# An antibody Fv against an IrrE N-terminal-like domain protein: a ranked series of mutants

The surface this Fv covers is made of helices and adjoining loops, with leucine and aromatic side chains lying beside lysines and exposed backbone. It belongs to an IrrE N-terminal-like domain-containing protein from Bacillaceae. All structures and outcomes here are computed, and none is measured.

Target sequence: MLYIRQVEEIIKDTLLEHQLDINYEINNKLPAPMSYNVSTNTVNFNYLQINGYMSKIKVNEPEENIVKIILYHEIGYYLTFKKHKHDLRTLMYGEDEEIEELKSVIETNAWNYGRAFVPDHLLETYDLVREKDESLLQGLR

Starting Fv: VH: QITLKESGPTLVKPTQTLTLTCTFSGFSLTTTGMAVSWIRQPPGKALEWLALIWYNDAKSNNPSLKSRLTVTKDTSKNQVVLTMTNMDPVDTATYYCARSGSGGSFDYWGQGTLVTVSS VL: DIQMTQSPSSLSTSVGDRVTITCRASQGIVFLLAWYQQKPGKAPKLLIYEADDLQSGVASRFSGSGSGTDFTFTISSLQPEDVATYFCQQYLRTTYTFGQGTKLEIK

Structure prediction before any mutation:
């Protein structure tokens, strides 16, 4: 189990390593491990949700690396919205079916874009976490 | 107006240590997200990234040269300093300093300084 | 390290022609690719960043496209002042790496 300052350091160091100008902020009310907020250019994180998520996905990997993998997915959102700026209009004003389709595309892009940042030795684990995440979301519907 | 300029010796003997200073204006290396890199270009050859230093003093060096390179900054003087030990004739190149633009592209470059390594 | 392979190594064409230069990365770099112009005796000049975003003050005849591993740089209508060597650069991660360049000449 990681403490909040350890999670914060991992996020800070990883963003700096990749020269990403992205803010980070604790959000104890966040219902997910992390989220990327486009309007503030900020990765929000909830360390209790991160620890709970790690226990649910049950991957044999050091906890630090799993935090990095969750963060790489959020970096994927950052790149997705940076490149596909018009998606925000559809999310705000689109029809329900249009929004749901777009959310699926955004999720796919986020995983695919985040993958480019993943060091070689973590690629297999990254793909495994993605597979387990998709299964977990399906089970929770 | 953003400018960078390299200064230091233009002739160095083999085994000597090279020290180059990048002096810049129009931006501050205290600004969050700001970084300065050193890049070299041997005559007629491709550019080779050497090292960078961030606003928060974080550093990265090209692994093929890492034991030879030291990069430091003096933010009060708007300067970044590269030190490269054990110079060899193959290190003859034009040395540039450059500001990182969007995440590692280089939007502003110094004019460069040719450093010749010869006995 | 991520290797950047440029093609062609040199190109000779006429004023007004469309010029196309390609760059391939040895692994996916999303769109974190820049294009530079370097004239003899001068420092490189950033033309395009993030694969297709034009740097401020750069002429609109220059453009870029691509994502992943395959990238294209285009000059829509070659001008005499465009004689230079052009380089791509990945900036997904350090070590940052450059293509070996494409020398562009006018017939």
């Amino acid at each position: 189990m990681l403490y909040i300052r350890q999670v914060e350091e991992i996020i800070k160091d990883t963003l700096l390593e990749h020269q990403l100008d992205i803010n980070y902020e604790i959000n104890n009310k966040l219902p997910a491990p992390m989220s990327y907020n486009v309007s503030t250019n900020t990765v929000n994180f909830n360390y209790l949700q991160i620890n709970g998520y790690m226990s649910k996905i049950k991957v044999n990997e050091p906890e630090e690396n799993i935090v990095k993998i969750i963060l790489y997915h959020e970096i994927g959102y950052y790149l997705t919205f940076k490149k596909h700026k018009h998606d925000l209009r559809t999310l705000m004003y689109g029809e329900d079916e249009e929004i749901e389709e777009l959310k699926s595309v955004i999720e796919t892009n986020a995983w695919n874009y985040g993958r480019a940042f993943v060091p070689d030795h973590l690629l297999e684990t990254y793909d495994l976490v993605r597979e387990k995440d998709e299964s977990l979301l399906q089970g929770l519907r | 107006q953003i400018t960078l300029k390299e200064s230091g010796p233009t002739l160095v003997k083999p085994t000597q240590t090279l020290t180059l200073t990048c002096t810049f204006s129009g931006f501050s290396l205290t600004t969050t997200g700001m970084a300065v890199s050193w890049i070299r270009q041997p005559p007629g050859k491709a550019l080779e990234w050497l090292a960078l230093i961030w606003y928060n003093d974080a550093k990265s060096n090209n692994p093929s040269l890492k034991s030879r390179l030291t990069v430091t900054k003096d933010t009060s003087k708007n300067q970044v300093v590269l030190t490269m030990t054990n110079m060899d004739p193959v290190d003859t190149a034009t040395y540039y300093c450059a500001r990182s633009g969007s995440g590692g592209s280089f939007d502003y470059w110094g004019q460069g300084t040719l450093v010749t390594v010869s006995s | 390290d991520i290797q950047m392979t440029q093609s062609p190594s040199s190109l000779s064409t006429s004023v007004g022609d469309r010029v196309t230069i390609t760059c391939r990365a040895s692994q996916g770099i999303v769109f974190l690719l820049a294009w530079y112009q370097q004239k003899p005796g001068k420092a490189p000049k950033l033309l395009i960043y993030e694969a297709d975003d034009l740097q401020s003050g750069v002429a609109s005849r220059f453009s870029g496209s691509g994502s992943g591993t395959d990238f294209t740089f285009t000059i829509s209508s070659l001008q005499p002042e465009d004689v230079a060597t052009y380089f791509c650069q990945q900036y997904l991660r350090t070590t940052y790496t450059f293509g070996q360049g494409t020398k562009l000449e006018i017939k």

Binder residues carry H: for the heavy chain or L: for the light, and target residues have no prefix. Numbering is sequential along each chain.

In the starting model, L:V30 lies against L79 and Y113, L:F31 against L79 and K83, and L:L32 against F117. L:E50 and L:D52 form salt bridges with K82 and K83, respectively. L:L92 covers A116 and F117, while L:R93 hydrogen-bonds to the nearby target backbone and L:Y96 to Q19. From the heavy chain, H:W54 meets L16 and Q19, H:N56 touches L16, and H:S102 hydrogen-bonds to K82. This design is our first running best.

## L:L32V and L:R93M

In the prediction, L:L32V with L:R93M appears to compromise binding. The mutant cannot be placed reliably, so we have only the old contacts to reason from. Valine in CDR-L1 may fall short of F117, and methionine in CDR-L3 cannot reproduce arginine's side-chain hydrogen bonds to the backbone of A116 and V118. Either could be responsible.

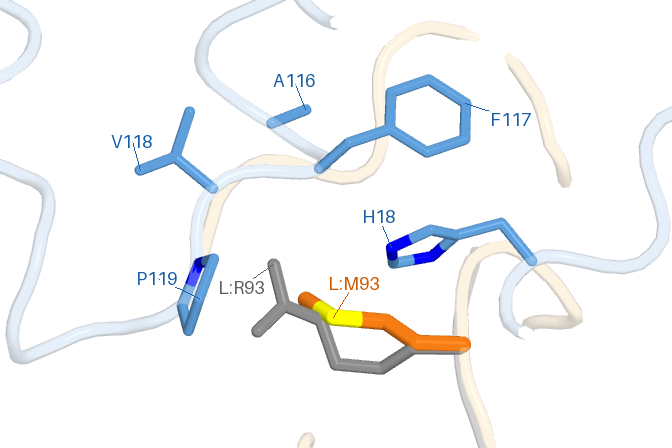
L:R93M laid onto the earlier pose, with the old side chain gray, the new one orange, and target residues including A116, F117 and V118 blue. Here and below, any dashes link polar atoms that lie close in one sampled model; the text goes by what most predictions agree on, which may be fewer bonds.

## L:F31Q

The predicted affinity with L:F31Q trails that of the running best by a wide margin. This CDR-L1 phenylalanine rests on L79 and K83, and a flexible amide is probably a poor substitute against leucine and the hydrocarbon stem of lysine. No dependable pose shows where the glutamine goes.

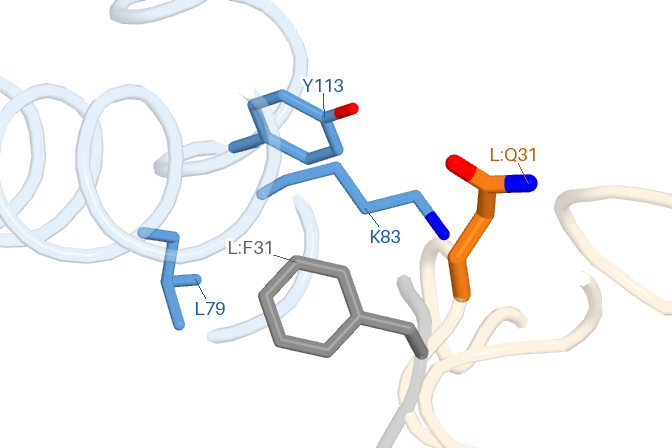
L:F31Q with target residues L79, K83 and Y113.

## L:F31M

The L:F31M mutant is expected to bind less tightly than the running best. Its pose is uncertain, but methionine offers L79 and K83 a nonpolar side chain and still loses ground, which suggests that the ring's shape matters.

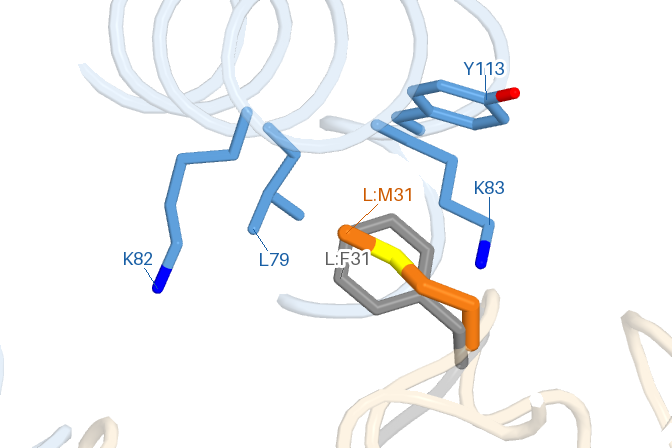
L:F31M beside target residues L79, K82, K83 and Y113.

## H:G103Y and L:L92E

As modelled, H:G103Y with L:L92E appears to weaken binding. The CDR-H3 glycine only grazes H18 and Q19, so tyrosine adds considerable bulk, while glutamate puts a charge where leucine covers the nonpolar A116 and F117. Burying that charge could be costly, but the mutant has no trustworthy pose and the two effects cannot be separated.

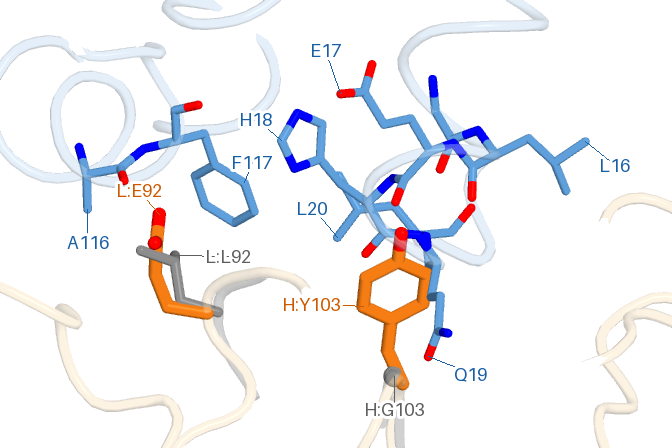
H:G103Y and L:L92E laid onto the earlier pose, with target residues including H18, Q19, A116 and F117.

## H:G103Y and L:F31N

The computed affinity with H:G103Y and L:F31N falls far below that of the running best. Again the placement is unresolved. Trading the ring on L79 and K83 for an amide recalls L:F31Q, although the tyrosine may contribute to the loss.

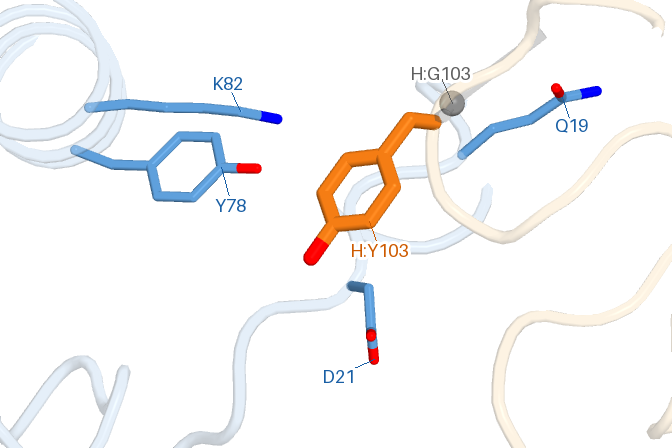
H:G103Y superposed on the earlier pose, near target residues Q19, D21, Y78 and K82.

## L:F31P

The L:F31P mutant should, by prediction, hold the target less tightly than the running best. Proline lacks phenylalanine's reach toward L79 and K83 and also constrains the loop backbone. Without a reliable structure, both remain possible causes.

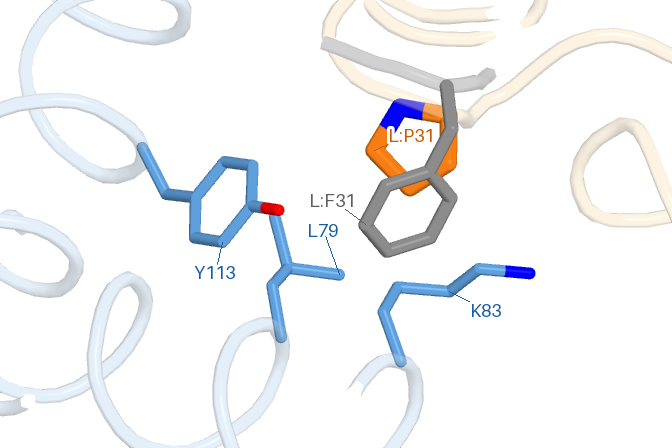
L:F31P with target residues L79, K83 and Y113.

## L:F31H

In the calculation, L:F31H appears to impair binding. Histidine keeps a flat ring, but a smaller, more polar one that presumably suits L79 and K83 less well. Its own contacts cannot be assigned with confidence.

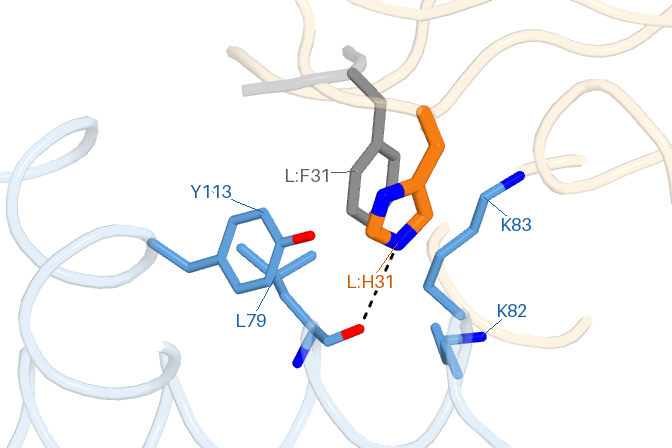
L:F31H near target residues L79, K82, K83 and Y113.

## L:F31D

The affinity predicted for L:F31D lags far behind that of the running best. An acid near K83 might look attractive, but no settled pose supports a salt bridge. Aspartate is short and costly to desolvate, and probably gives up the packing on L79. The starting design remains the running best.

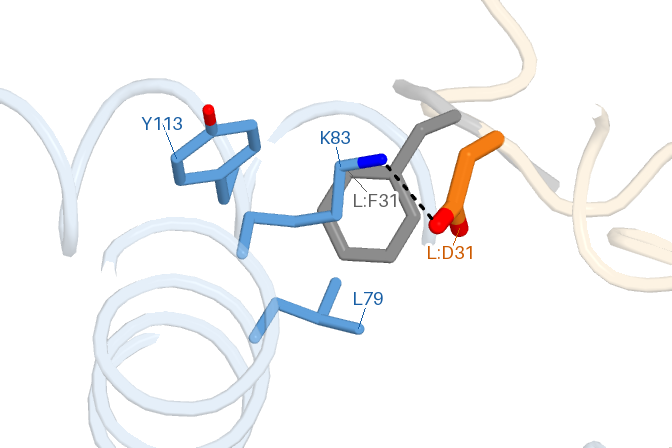
L:F31D alongside target residues L79, K83 and Y113.

## H:G103L and L:V30A

The mutant carrying H:G103L and L:V30A is expected to bind more tightly than the running best. Where glycine only brushes H18 and Q19, leucine settles against Y78 and K82. The alanine in CDR-L1 gives up valine's packing on L79 and Y113 and just skims Y113 and A116, and the salt bridge from L:E50 to K82 is lost.

The new CDR-H3 packing plausibly outweighs these losses, though neither mutation is tested alone. Both are carried forward.

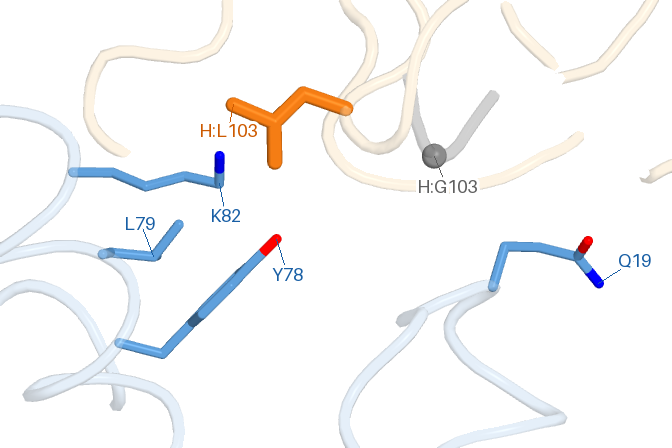
H:G103L among target residues Q19, Y78, L79 and K82.

## H:G33T

As modelled, H:G33T appears to boost binding greatly. In the running best, this CDR-H1 glycine reaches D21 through a backbone hydrogen bond. Threonine, with its hydroxyl and methyl groups, both hydrogen-bonds to D21 and packs against it.

Elsewhere, H:L103 exchanges K82 for L20, and L:E50 recovers its salt bridge with K82 and leans on K83. The benefit may therefore come from better seating of the whole interface. This mutant becomes the running best.

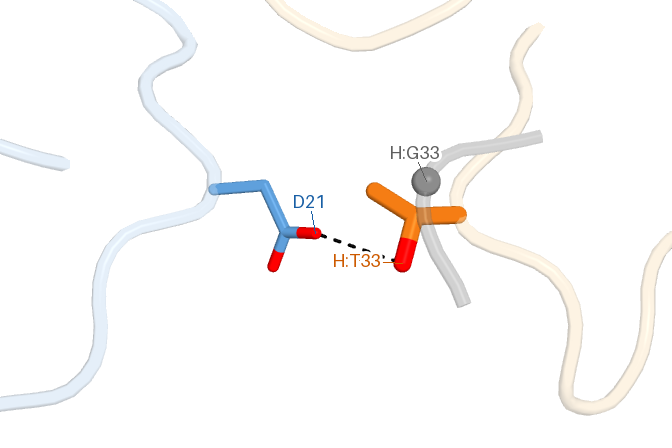
H:G33T next to target residue D21.

## H:A35G and L:A51E

The predicted affinity with H:A35G and L:A51E trails that of the running best. Neither alanine, in CDR-H1 and CDR-L2 respectively, makes a lasting target contact. Nor does the new glycine, and the glutamate hardly reaches K83.

The cost seems indirect: H:T33 lets go of D21 and H:L103 moves from L20 back to K82, although H:S102 gains a hydrogen bond to K82. Which mutation drives the rearrangement is unclear, and neither is kept.

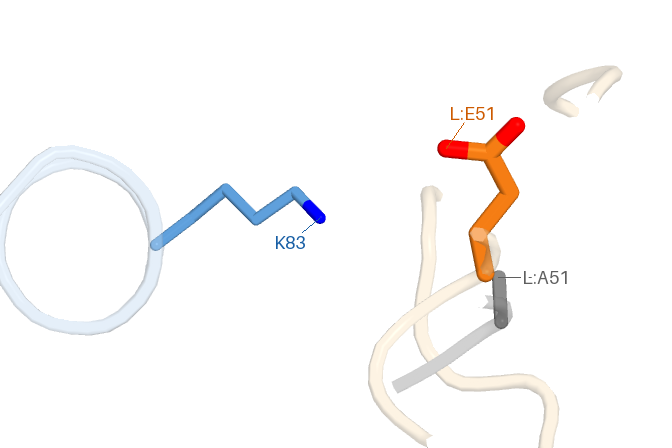
L:A51E next to target residue K83.

## H:S105P

The H:S105P mutant is predicted to bind more tightly than the running best. The contacts do not explain this: neither serine nor proline steadily touches the target, and H:T33 even loses its hydrogen bond and packing with D21. Proline may stiffen CDR-H3 in a useful conformation, but that is conjecture. The mutation joins the running best.

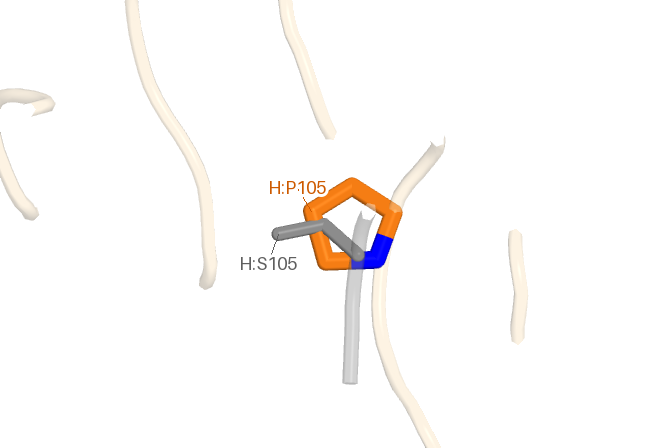
H:S105P, with no target residue close enough to draw.

## H:S102N and L:F31E

In the prediction, H:S102N with L:F31E appears to compromise binding severely. In CDR-H3, serine's hydrogen bond to the Q19 backbone gives way to an asparagine that rests on D21 and bonds to its backbone and to Y78. L:F31, which by now lies against L79, K83 and Y113, becomes a glutamate that forms a salt bridge with K83 and both packs against and hydrogen-bonds to Y113.

That position no longer covers L79, however, and H:L103 loses its contact with F117. The polar gains probably fail to repay the lost nonpolar burial, though the blame cannot be divided between the mutations.

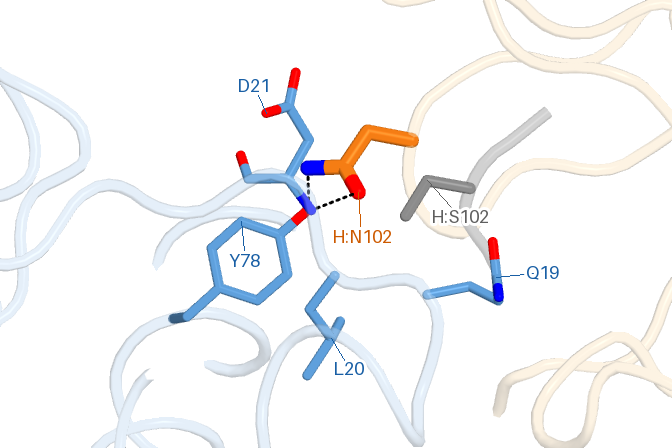
H:S102N with target residues Q19, L20, D21 and Y78.

## L:R93Y

The computed affinity with L:R93Y roughly equals that of the running best. Tyrosine hydrogen-bonds to the A116 backbone just as arginine does, suggesting that the positive charge is dispensable here. The running best keeps its arginine.

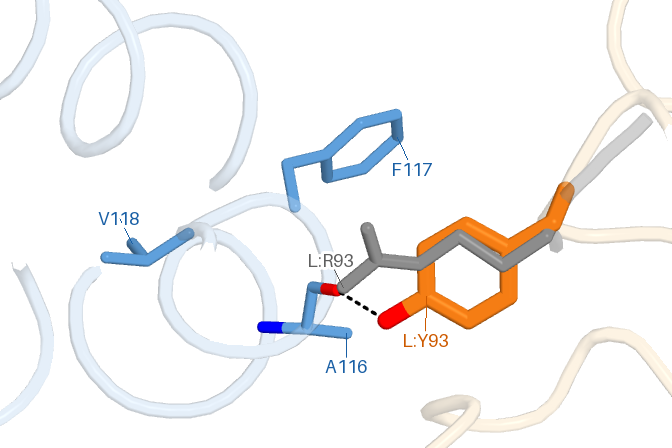
L:R93Y beside target residues A116, F117 and V118.

## H:W54L and L:E50Y

The mutant with H:W54L and L:E50Y is expected to bind less tightly than the running best. In CDR-H2, leucine scarcely reaches Q19, on which the broad tryptophan rests. In CDR-L2, tyrosine lies along K82 and K83 and retains the backbone hydrogen bond to K83, but forfeits the K82 salt bridge.

Either loss could account for the result. New contacts from H:T33 and H:Y55 to D21, and from L:L32 to L79, apparently do not compensate.

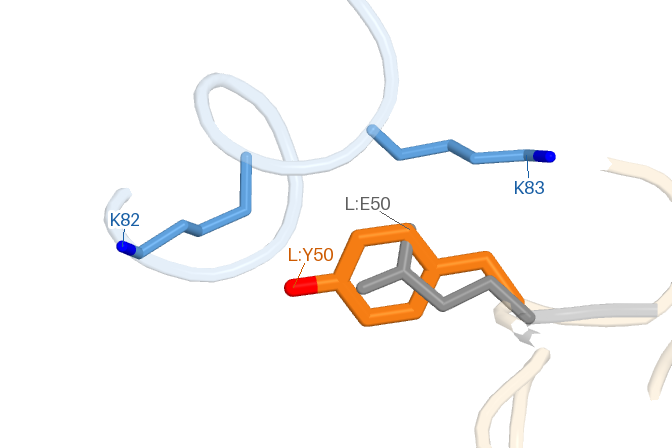
L:E50Y with target residues K82 and K83.

## L:L92F

As computed, L:L92F appears to weaken binding sharply. Both side chains sit on A116 and F117, so the contacts offer no explanation. Perhaps the larger, rigid ring fits awkwardly in a space that suits a branched leucine.

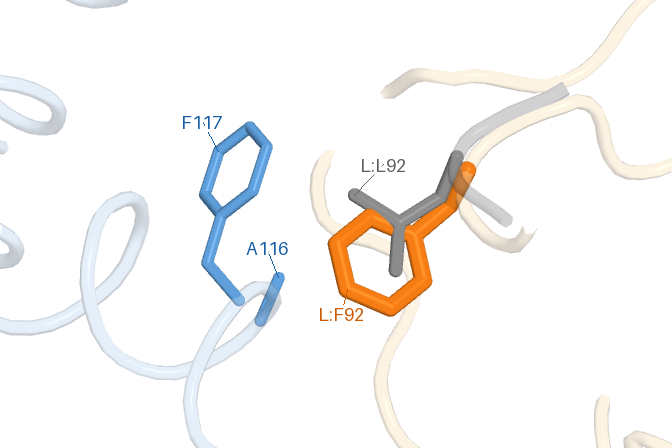
L:L92F beside target residues A116 and F117.

## L:F31L

The predicted affinity with L:F31L falls far short of that of the running best. Leucine keeps K83 and Y113 but loses L79. L:L32 moves onto L79 and H:T33 regains its grip on D21, without rescuing the mutant. Hydrophobicity alone seems insufficient here; the breadth of the phenyl ring is probably what lets it span the patch.

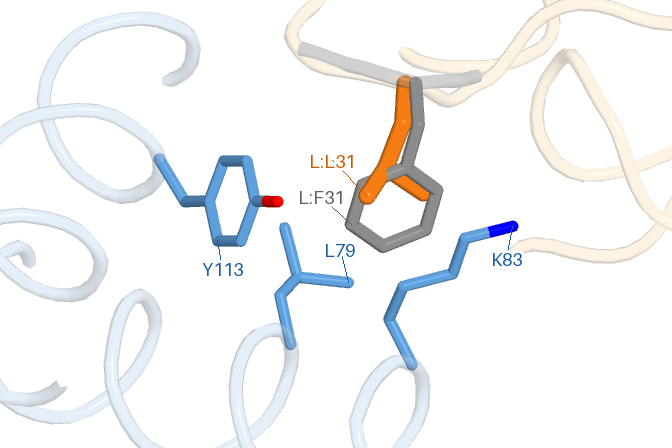
L:F31L with target residues L79, K83 and Y113.

## The overall best: H:G33T, H:G103L, H:S105P and L:V30A

The best design in the series carries these four mutations. It ranks far above the start in predicted binding, and its interface is modelled with confidence.

Final Fv: VH: QITLKESGPTLVKPTQTLTLTCTFSGFSLTTTTMAVSWIRQPPGKALEWLALIWYNDAKSNNPSLKSRLTVTKDTSKNQVVLTMTNMDPVDTATYYCARSGSLGPFDYWGQGTLVTVSS VL: DIQMTQSPSSLSTSVGDRVTITCRASQGIAFLLAWYQQKPGKAPKLLIYEADDLQSGVASRFSGSGSGTDFTFTISSLQPEDVATYFCQQYLRTTYTFGQGTKLEIK

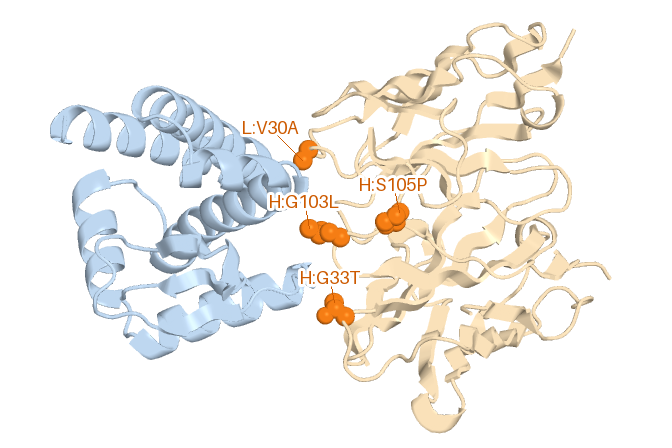
The whole final complex, with the target pale blue, the binder pale orange, and side chains that differ from the start as orange spheres.

## What this target wants from a binder

The predictions favor closely fitted nonpolar side chains on the helices. L:F31 spans L79, K83 and Y113, and every replacement tried ranks lower, with amides, acids and leucine found in the poorest mutants. A116 and F117 favor L:L92: avoid phenylalanine there, and treat glutamate, tested only in a pair, with suspicion. H:L103 covers L20 and F117 and is favored together with the small L:A30 against Y113, whereas H:Y103 appears only in losing double mutants.

Around the lysines, the models favor an acidic CDR-L2, with L:E50 pairing with K82, and L:D52 and L:D53 with K83. The A116 backbone accepts a hydrogen bond from either L:R93 or L:Y93. At Q19, H:W54 supplies a broad ring and H:S102 a small polar partner for the backbone. These two and L:E50 are worth retaining, though the evidence comes from paired mutations.

Finally, the predictions favor H:T33 near D21 and H:P105 within CDR-H3, although neither holds a steady target contact in the final model. Avoid judging a mutant by its added hydrogen bonds and salt bridges, especially when they come at the expense of packing on L79 and F117.